Side-chain edits in an antibody Fv against a glycosyltransferase

The target is a glycosyltransferase family 2 protein from the Bacillus subtilis group: MVKITAAVPTYNSEHFISRCLDSLVQQTMPNNEYEIICVDDCSQDGTVSILKKYSEQYSNITVIEREKNSGGPGEPRNQAIRAANGEYIFLLIPMIM

The starting Fv, numbered sequentially along its heavy chain (HC) and light chain (LC), is: VH: EVQLVESGGGLIQPGGSLRLSCAASGLTLSDNRMHWVRQAPGKGLEWVSVLRARGSTYYADSVKGRFTISRNNSKNTLYLQMNSLRAEDTAIYYCARQDKRVLDSWGQGTLVTVSS VL: DIQMTQSPSSVSASVGDRVTITCRASQGISSLLAWYQQKPGKAPQLLIYAASKLQSGVPPRFSGSGSGTDFTLTITSLQPEDFASYYCQQTLYLSTPTFGGGTKVEIK

Here is the predicted structure of the unmutated complex.
Amino acid sequence: MVKITAAVPTYNSEHFISRCLDSLVQQTMPNNEYEIICVDDCSQDGTVSILKKYSEQYSNITVIEREKNSGGPGEPRNQAIRAANGEYIFLLIPMIM
Amino acid sequence: EVQLVESGGGLIQPGGSLRLSCAASGLTLSDNRMHWVRQAPGKGLEWVSVLRARGSTYYADSVKGRFTISRNNSKNTLYLQMNSLRAEDTAIYYCARQDKRVLDSWGQGTLVTVSS
Amino acid sequence: DIQMTQSPSSVSASVGDRVTITCRASQGISSLLAWYQQKPGKAPQLLIYAASKLQSGVPPRFSGSGSGTDFTLTITSLQPEDFASYYCQQTLYLSTPTFGGGTKVEIK
Repeated sequence: MVKITAAVPTYNSEHFISRCLDSLVQQTMPNNEYEIICVDDCSQDGTVSILKKYSEQYSNITVIEREKNSGGPGEPRNQAIRAANGEYIFLLIPMIM
Repeated sequence: EVQLVESGGGLIQPGGSLRLSCAASGLTLSDNRMHWVRQAPGKGLEWVSVLRARGSTYYADSVKGRFTISRNNSKNTLYLQMNSLRAEDTAIYYCARQDKRVLDSWGQGTLVTVSS
Repeated sequence: DIQMTQSPSSVSASVGDRVTITCRASQGISSLLAWYQQKPGKAPQLLIYAASKLQSGVPPRFSGSGSGTDFTLTITSLQPEDFASYYCQQTLYLSTPTFGGGTKVEIK
């Protein structure tokens, strides 16, 4: 029943990612109708630790840890699209929103 | 409670066609991602096909072009149309419901035997 | 497509034994792996998702571990009802969610 995938590429985003994820999990859409796919591009800061904490708390959050940094958001985004279960994909940039 | 009941298996000659059915209750097929998975006698599981809620379909390379997954929403029934059947298609065919990223509900399967 | 390789193909064990089954992916799948149990004559049942998370109702003697390409299912004290076949499945790309070849756990 996942209608929408929110695709969230991350890299060294420890200062921003909690705010981004909080806004996504506080949506009025039922949690079984959307998913959040975070693709981490081999962060070196606390980003992955934060992502894992969210995925333990929210069953509709999936974390994909890339083995190598790709040098930009394009490859993490493309992987999230391929992994998406949603019929519609909503692409996010993990920046100050 | 989700229940999935496969039917339509049987004995068929190579080159023949067969349509499998999977009657669903406790879920609405048009809201769910549904899979066919097969298992040759004494062998492992082989993923065959998926039908997504909005109708997109994907197939394993071994069946692409010969098998078609579809549904009838008013009957809440999933189908697998199998054409140009081969001996290696002999298997128990399961339908399964995807929940999140896993196949959480399975039918008991229907046996297809392709033999001369 | 991502190929999944399981080993061993079979294992003979006694009640109370520790059993370890491995699964290797042909490319990185992060922690996106499921384990299924299939008892003789029955349909498969979900056991573990996300590599290490137990499905509701699964006994705690089952555990899963690993990420990337190498994954392990462990049964810490084999019970009579655990004699079954076990399959891994990559769940990263669900338009081609391939299975491992399976491991049959048999009574010694």

All structures and binding effects described here are computed predictions, with no laboratory measurement behind them.

The first mutant combines HC R52K and HC Q98S, and predicted binding falls far below that of the starting design, the initial reference. HC R52 forms a salt bridge with target E87 and a hydrogen bond to the G86 backbone, while HC Q98 hydrogen-bonds to target N85. Neither replacement keeps a stable contact, suggesting that this target loop needs more than the positive charge lysine preserves.

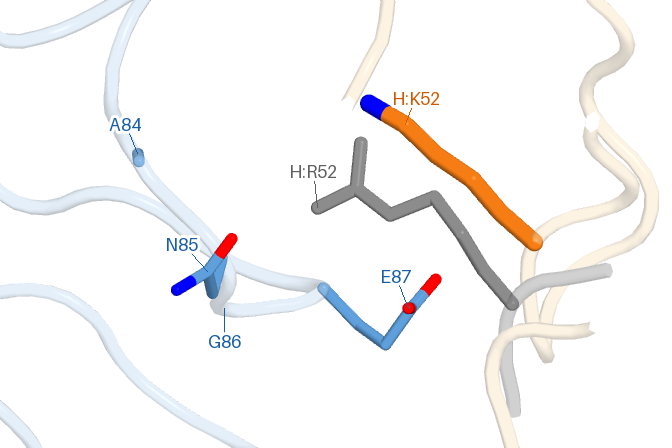
HC R52K beside target A84, N85, G86 and E87, with the old side chain gray, the new one orange and the target blue. Throughout, dashed lines are the polar contacts of just the one model drawn; the text counts only contacts that most of the models share.

With HC V102I and LC L94V installed, the Fv is predicted to be a better binder. HC 102 has no lasting target contact in either form. LC L94 grazes target N85, and the shorter valine also brushes target A83 and A84. These faint contacts do not explain the gain. Both edits pass into the new reference.

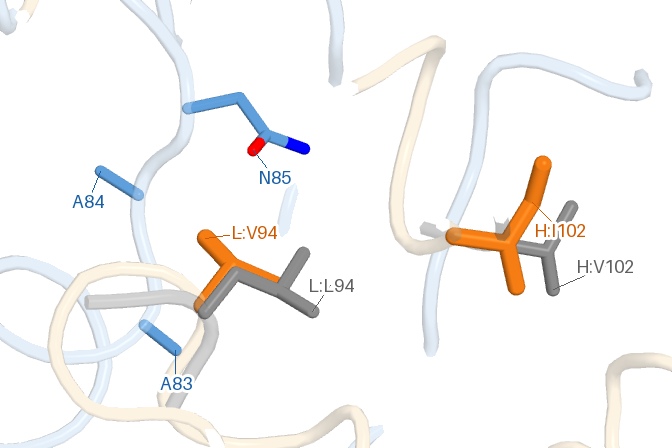
LC L94V and HC V102I, shown with target A83, A84 and N85.

Following LC S30T and LC L92Y, the target is expected to be bound far less well than by the reference. LC S30 normally hydrogen-bonds to the backbone of target E65, and LC L92 rests against target I64. The mutant cannot be placed reliably, so crowding of this strand by the larger side chains is only a possibility.

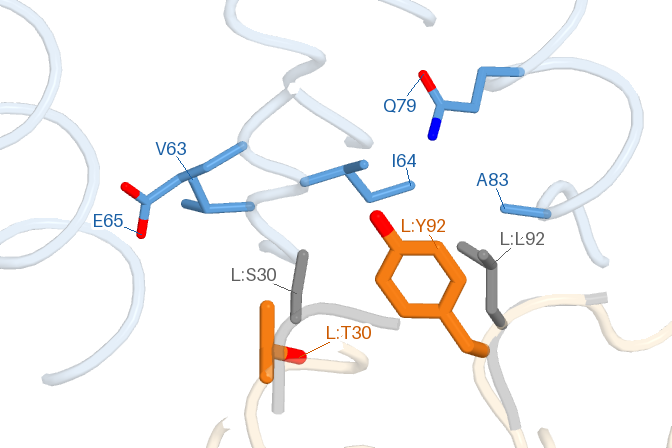
LC S30T and LC L92Y, shown with target V63, I64, E65, Q79 and A83.

After HC K100N and LC Y93E, the modelled affinity is lower. The backbone hydrogen bond between HC 100 and target N85 disappears. The glutamate keeps the tyrosine's hydrogen bond to target Q79 and adds a salt bridge to R82, but gives up packing against Q79 and A83. A charge pair may be a poor exchange for a ring covering this helix, although either edit could be responsible.

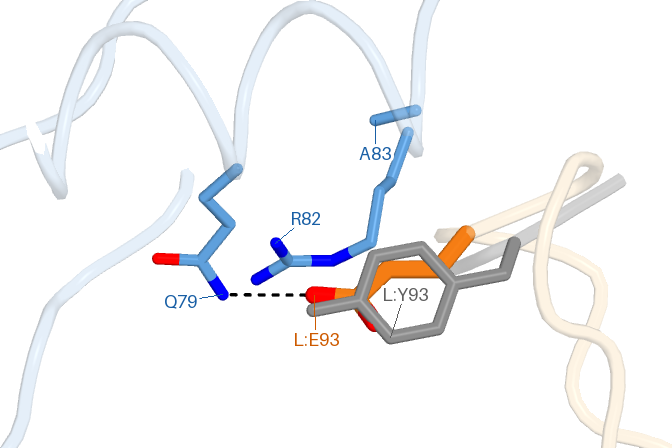
LC Y93E beside target Q79, R82 and A83.

The next mutant carries HC R33K and LC S30D, and its predicted affinity worsens. HC R33 hydrogen-bonds to the target backbone at both A84 and N85, whereas lysine reaches only N85. The aspartate loses the serine's bond to target E65, and nearby LC L32 lifts away from target T62 and I64. Both chains thus appear to loosen their hold.

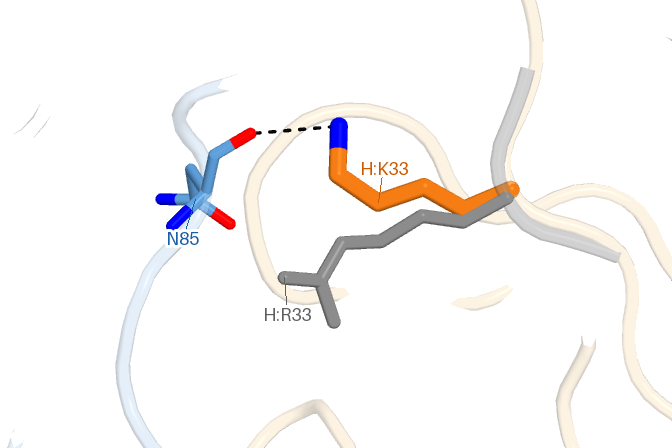
HC R33K beside target N85, with the old binder superposed on the new pose.

For HC R33S with LC S30N, computed binding moves sharply downward. Serine at HC 33 makes no stable contact, probably because it is too short to reach the target loop. The asparagine still hydrogen-bonds to the target backbone, but at V63 in place of E65.

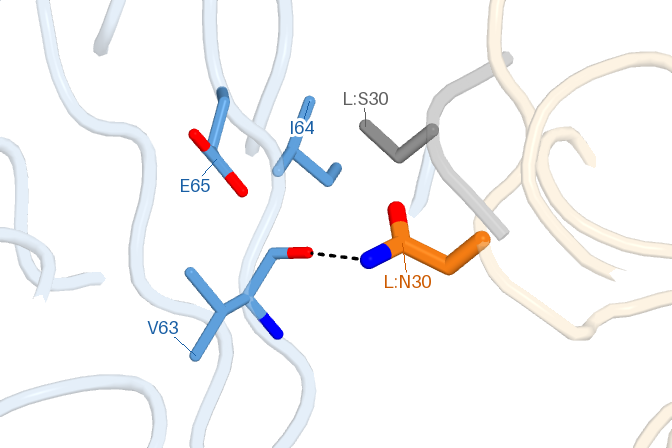
LC S30N beside target V63, I64 and E65.

With LC L92Y and LC Y93H in place, the Fv is predicted to be a much poorer binder. In the reference, these neighbours cover target I64 and the helix bearing Q79, R82 and A83. No dependable pose emerges for the mutant. The same happens with the earlier LC L92Y mutant, which casts suspicion on the bulky ring without isolating it.

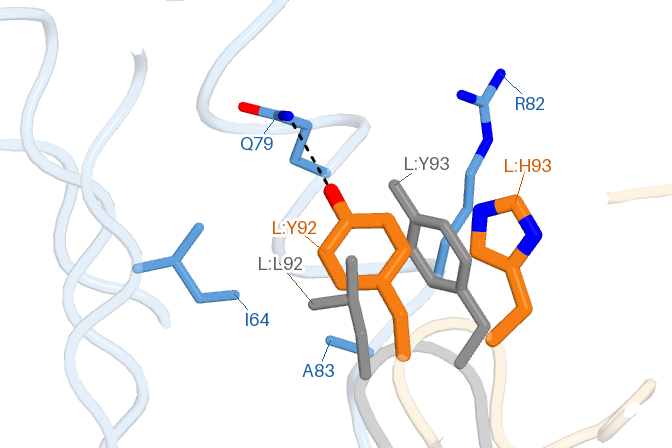
LC L92Y and LC Y93H, shown with target I64, Q79, R82 and A83.

Following HC N32Y and LC S30Q, the target is expected to be held far more weakly. HC 32 loses only a glancing contact with target M1. The glutamine bonds to the backbone of target V63 in place of E65, and LC L32 again leaves target T62 and I64. A longer side chain at LC 30 may shift this binder loop along the strand.

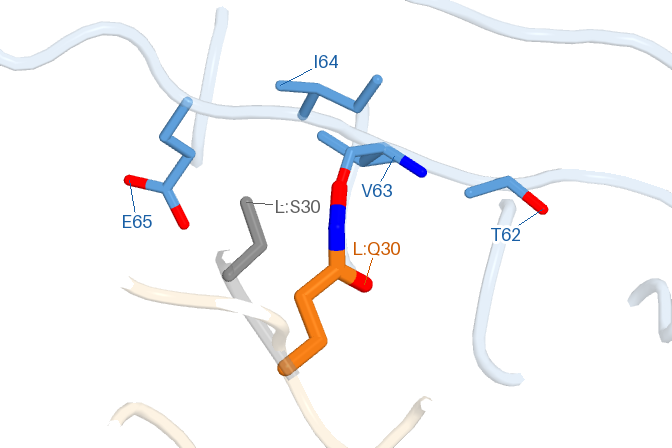
LC S30Q beside target T62, V63, I64 and E65.

After HC R54F and HC K100Y, the computed affinity is lower. Phenylalanine preserves the arginine's packing against target E87 and Y88 and the backbone hydrogen bond with E87. Tyrosine trades the backbone bond with target N85 for packing against target V2. That lost bond, or the removal of two positive charges facing a site with acidic residues, may account for the decline.

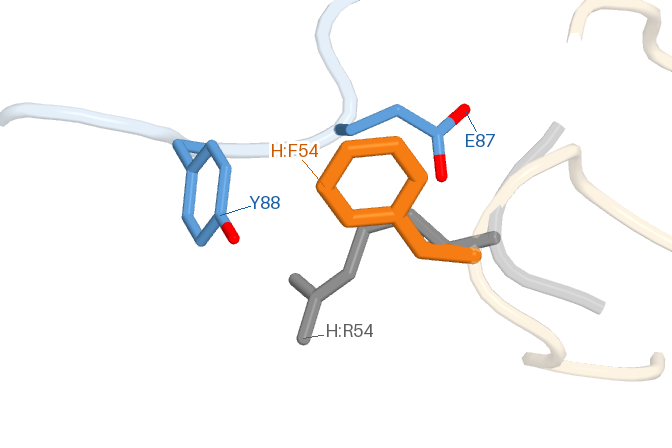
HC R54F beside target E87 and Y88.

Another mutant pairs HC K100P with HC R101N, and predicted affinity worsens greatly. In the reference, HC R101 forms a salt bridge with target E35 and a hydrogen bond to the A83 backbone, while HC K100 bonds with target N85. The mutant's placement is uncertain, but asparagine cannot form that salt bridge, and proline may distort the binder loop.

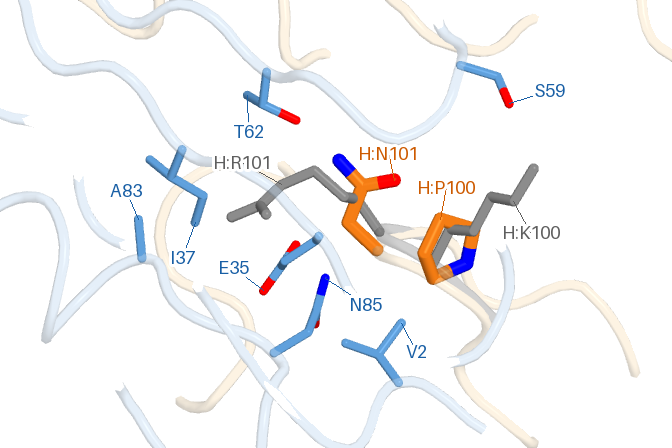
HC K100P and HC R101N with target residues including E35, A83 and N85, the mutant superposed on the earlier design's pose.

For HC R52K with LC S30T, predicted binding moves downward. HC R52 lies against target E87 in the current reference, whereas lysine only grazes target I81. Threonine retains a hydroxyl yet loses the bond to target E65, and LC L32 loses its packing on the strand. Even conservative edits seem to disturb the geometry at these positions.

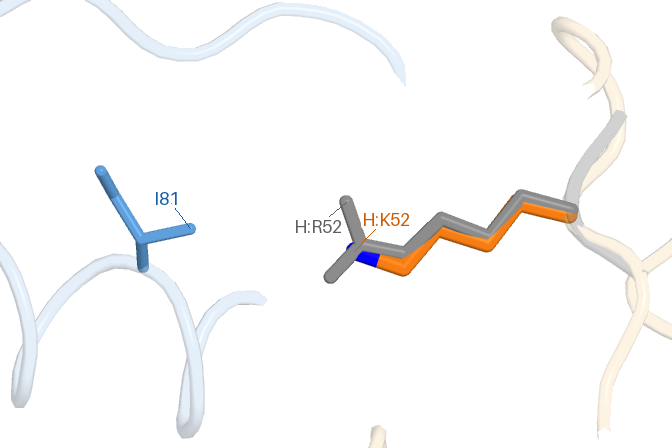
HC R52K beside target I81, with the old binder superposed on the new pose.

With LC L92I and LC S95D installed, the Fv is predicted to be a stronger binder. Isoleucine sits against target I64 as leucine does, and LC 95 has no persistent contact before or after. An aliphatic side chain appears to suit this hydrophobic spot, but the unchanged contacts leave the gain unexplained. This mutant becomes the reference.

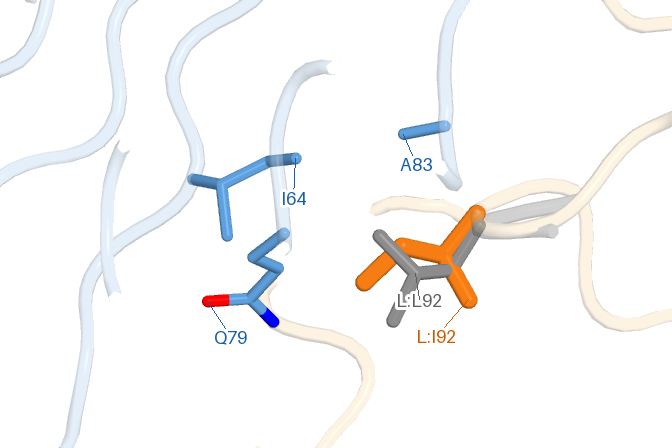
LC L92I beside target I64, Q79 and A83.

Following HC R54P and HC Q98R, the target is expected to be bound better than by the reference. Proline keeps only the packing against target E87, giving up the hydrogen bonds and all contact with target Y88. HC R98 preserves the glutamine's bond to target N85. Meanwhile, HC R33 exchanges its bond to target A84 and packing against N85 for packing against M1, a bond to the V2 backbone and a salt bridge with E87. The benefit may therefore be indirect, and neither edit can be credited alone. Both are carried forward.

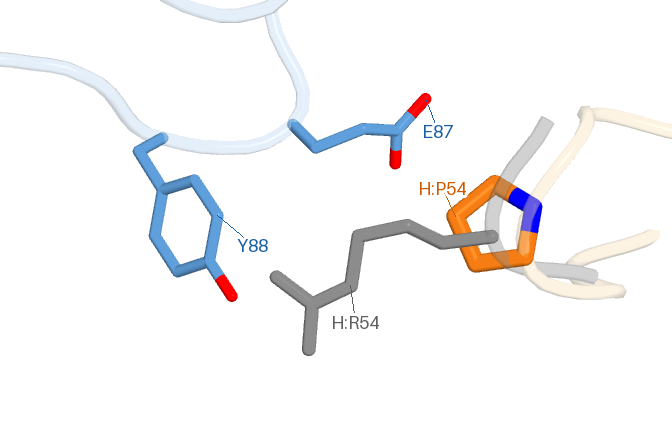
HC R54P beside target E87 and Y88.

After HC R101F and LC Y93H, the modelled affinity is lower. Phenylalanine lies against target T62 and A83 but forfeits the salt bridge with E35 and the bond to the A83 backbone. Histidine packs against and hydrogen-bonds to target R82, abandoning Q79 and A83. The new contacts apparently do not repay these losses.

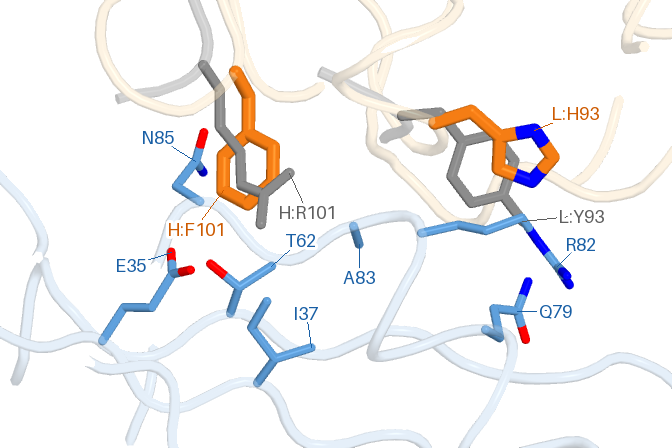
HC R101F and LC Y93H, shown with target residues including E35, T62, Q79, R82 and A83.

A further mutant introduces HC R98Y and LC S30L, and predicted affinity worsens markedly. Tyrosine still hydrogen-bonds to target N85, but HC R33 shifts away from target M1 and V2. Leucine has no hydroxyl to offer the backbone of target E65 and merely brushes T62 and V63. Either disturbance could contribute.

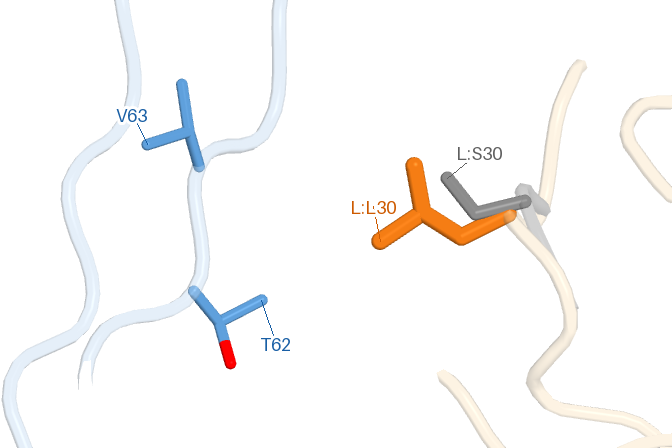
LC S30L beside target T62 and V63, with the old binder superposed on the new pose.

For HC D31G with HC R101G, computed binding drops steeply. No trustworthy pose is found. HC D31 only skims target M1 in the reference, so losing the arginine that engages target E35 and A83 is the likelier cause, perhaps compounded by the flexibility of two glycines.

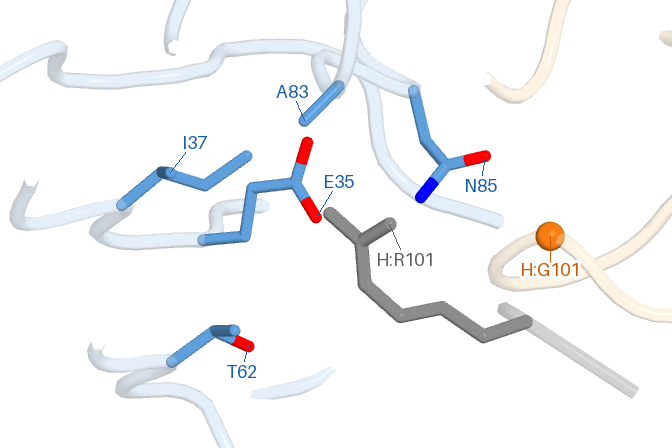
HC R101G beside target E35, I37, T62, A83 and N85.

The best design carries HC R54P, HC Q98R, HC V102I, LC L92I, LC L94V and LC S95D. It has a confidently modelled interface and is predicted to bind far better than the starting Fv. Its sequence is: VH: EVQLVESGGGLIQPGGSLRLSCAASGLTLSDNRMHWVRQAPGKGLEWVSVLRAPGSTYYADSVKGRFTISRNNSKNTLYLQMNSLRAEDTAIYYCARRDKRILDSWGQGTLVTVSS VL: DIQMTQSPSSVSASVGDRVTITCRASQGISSLLAWYQQKPGKAPQLLIYAASKLQSGVPPRFSGSGSGTDFTLTITSLQPEDFASYYCQQTIYVDTPTFGGGTKVEIK

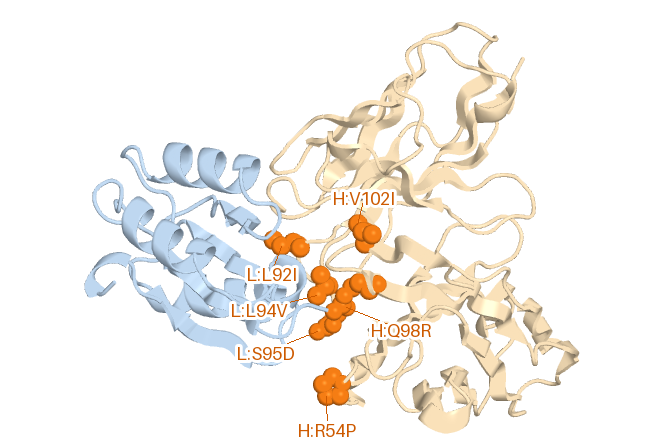
The final complex, with the target pale blue, the binder pale orange and side chains that differ from the start as orange spheres.

On the heavy chain, the predictions favor arginines that offer both charge and several hydrogen-bond donors. HC R33 and HC R52 engage target E87 and the loop backbone preceding it, HC R98 bonds to target N85, and HC R101 pairs with target E35. HC K100 adds a backbone bond with target N85, while proline suffices at HC 54. On the light chain, they favor a small serine at LC 30 for the target E65 backbone, aliphatic residues at LC 32 and LC 92 against target I64, tyrosine at LC 93 across the target helix, and valine at LC 94 beside target N85.

Because every mutant carries two edits, the case against any single edit remains an inference. With that limit, the predictions disfavor replacing HC R33 or HC R52 even with lysine, giving up HC K100, HC R101 or LC Y93, enlarging LC S30, and placing tyrosine at LC 92.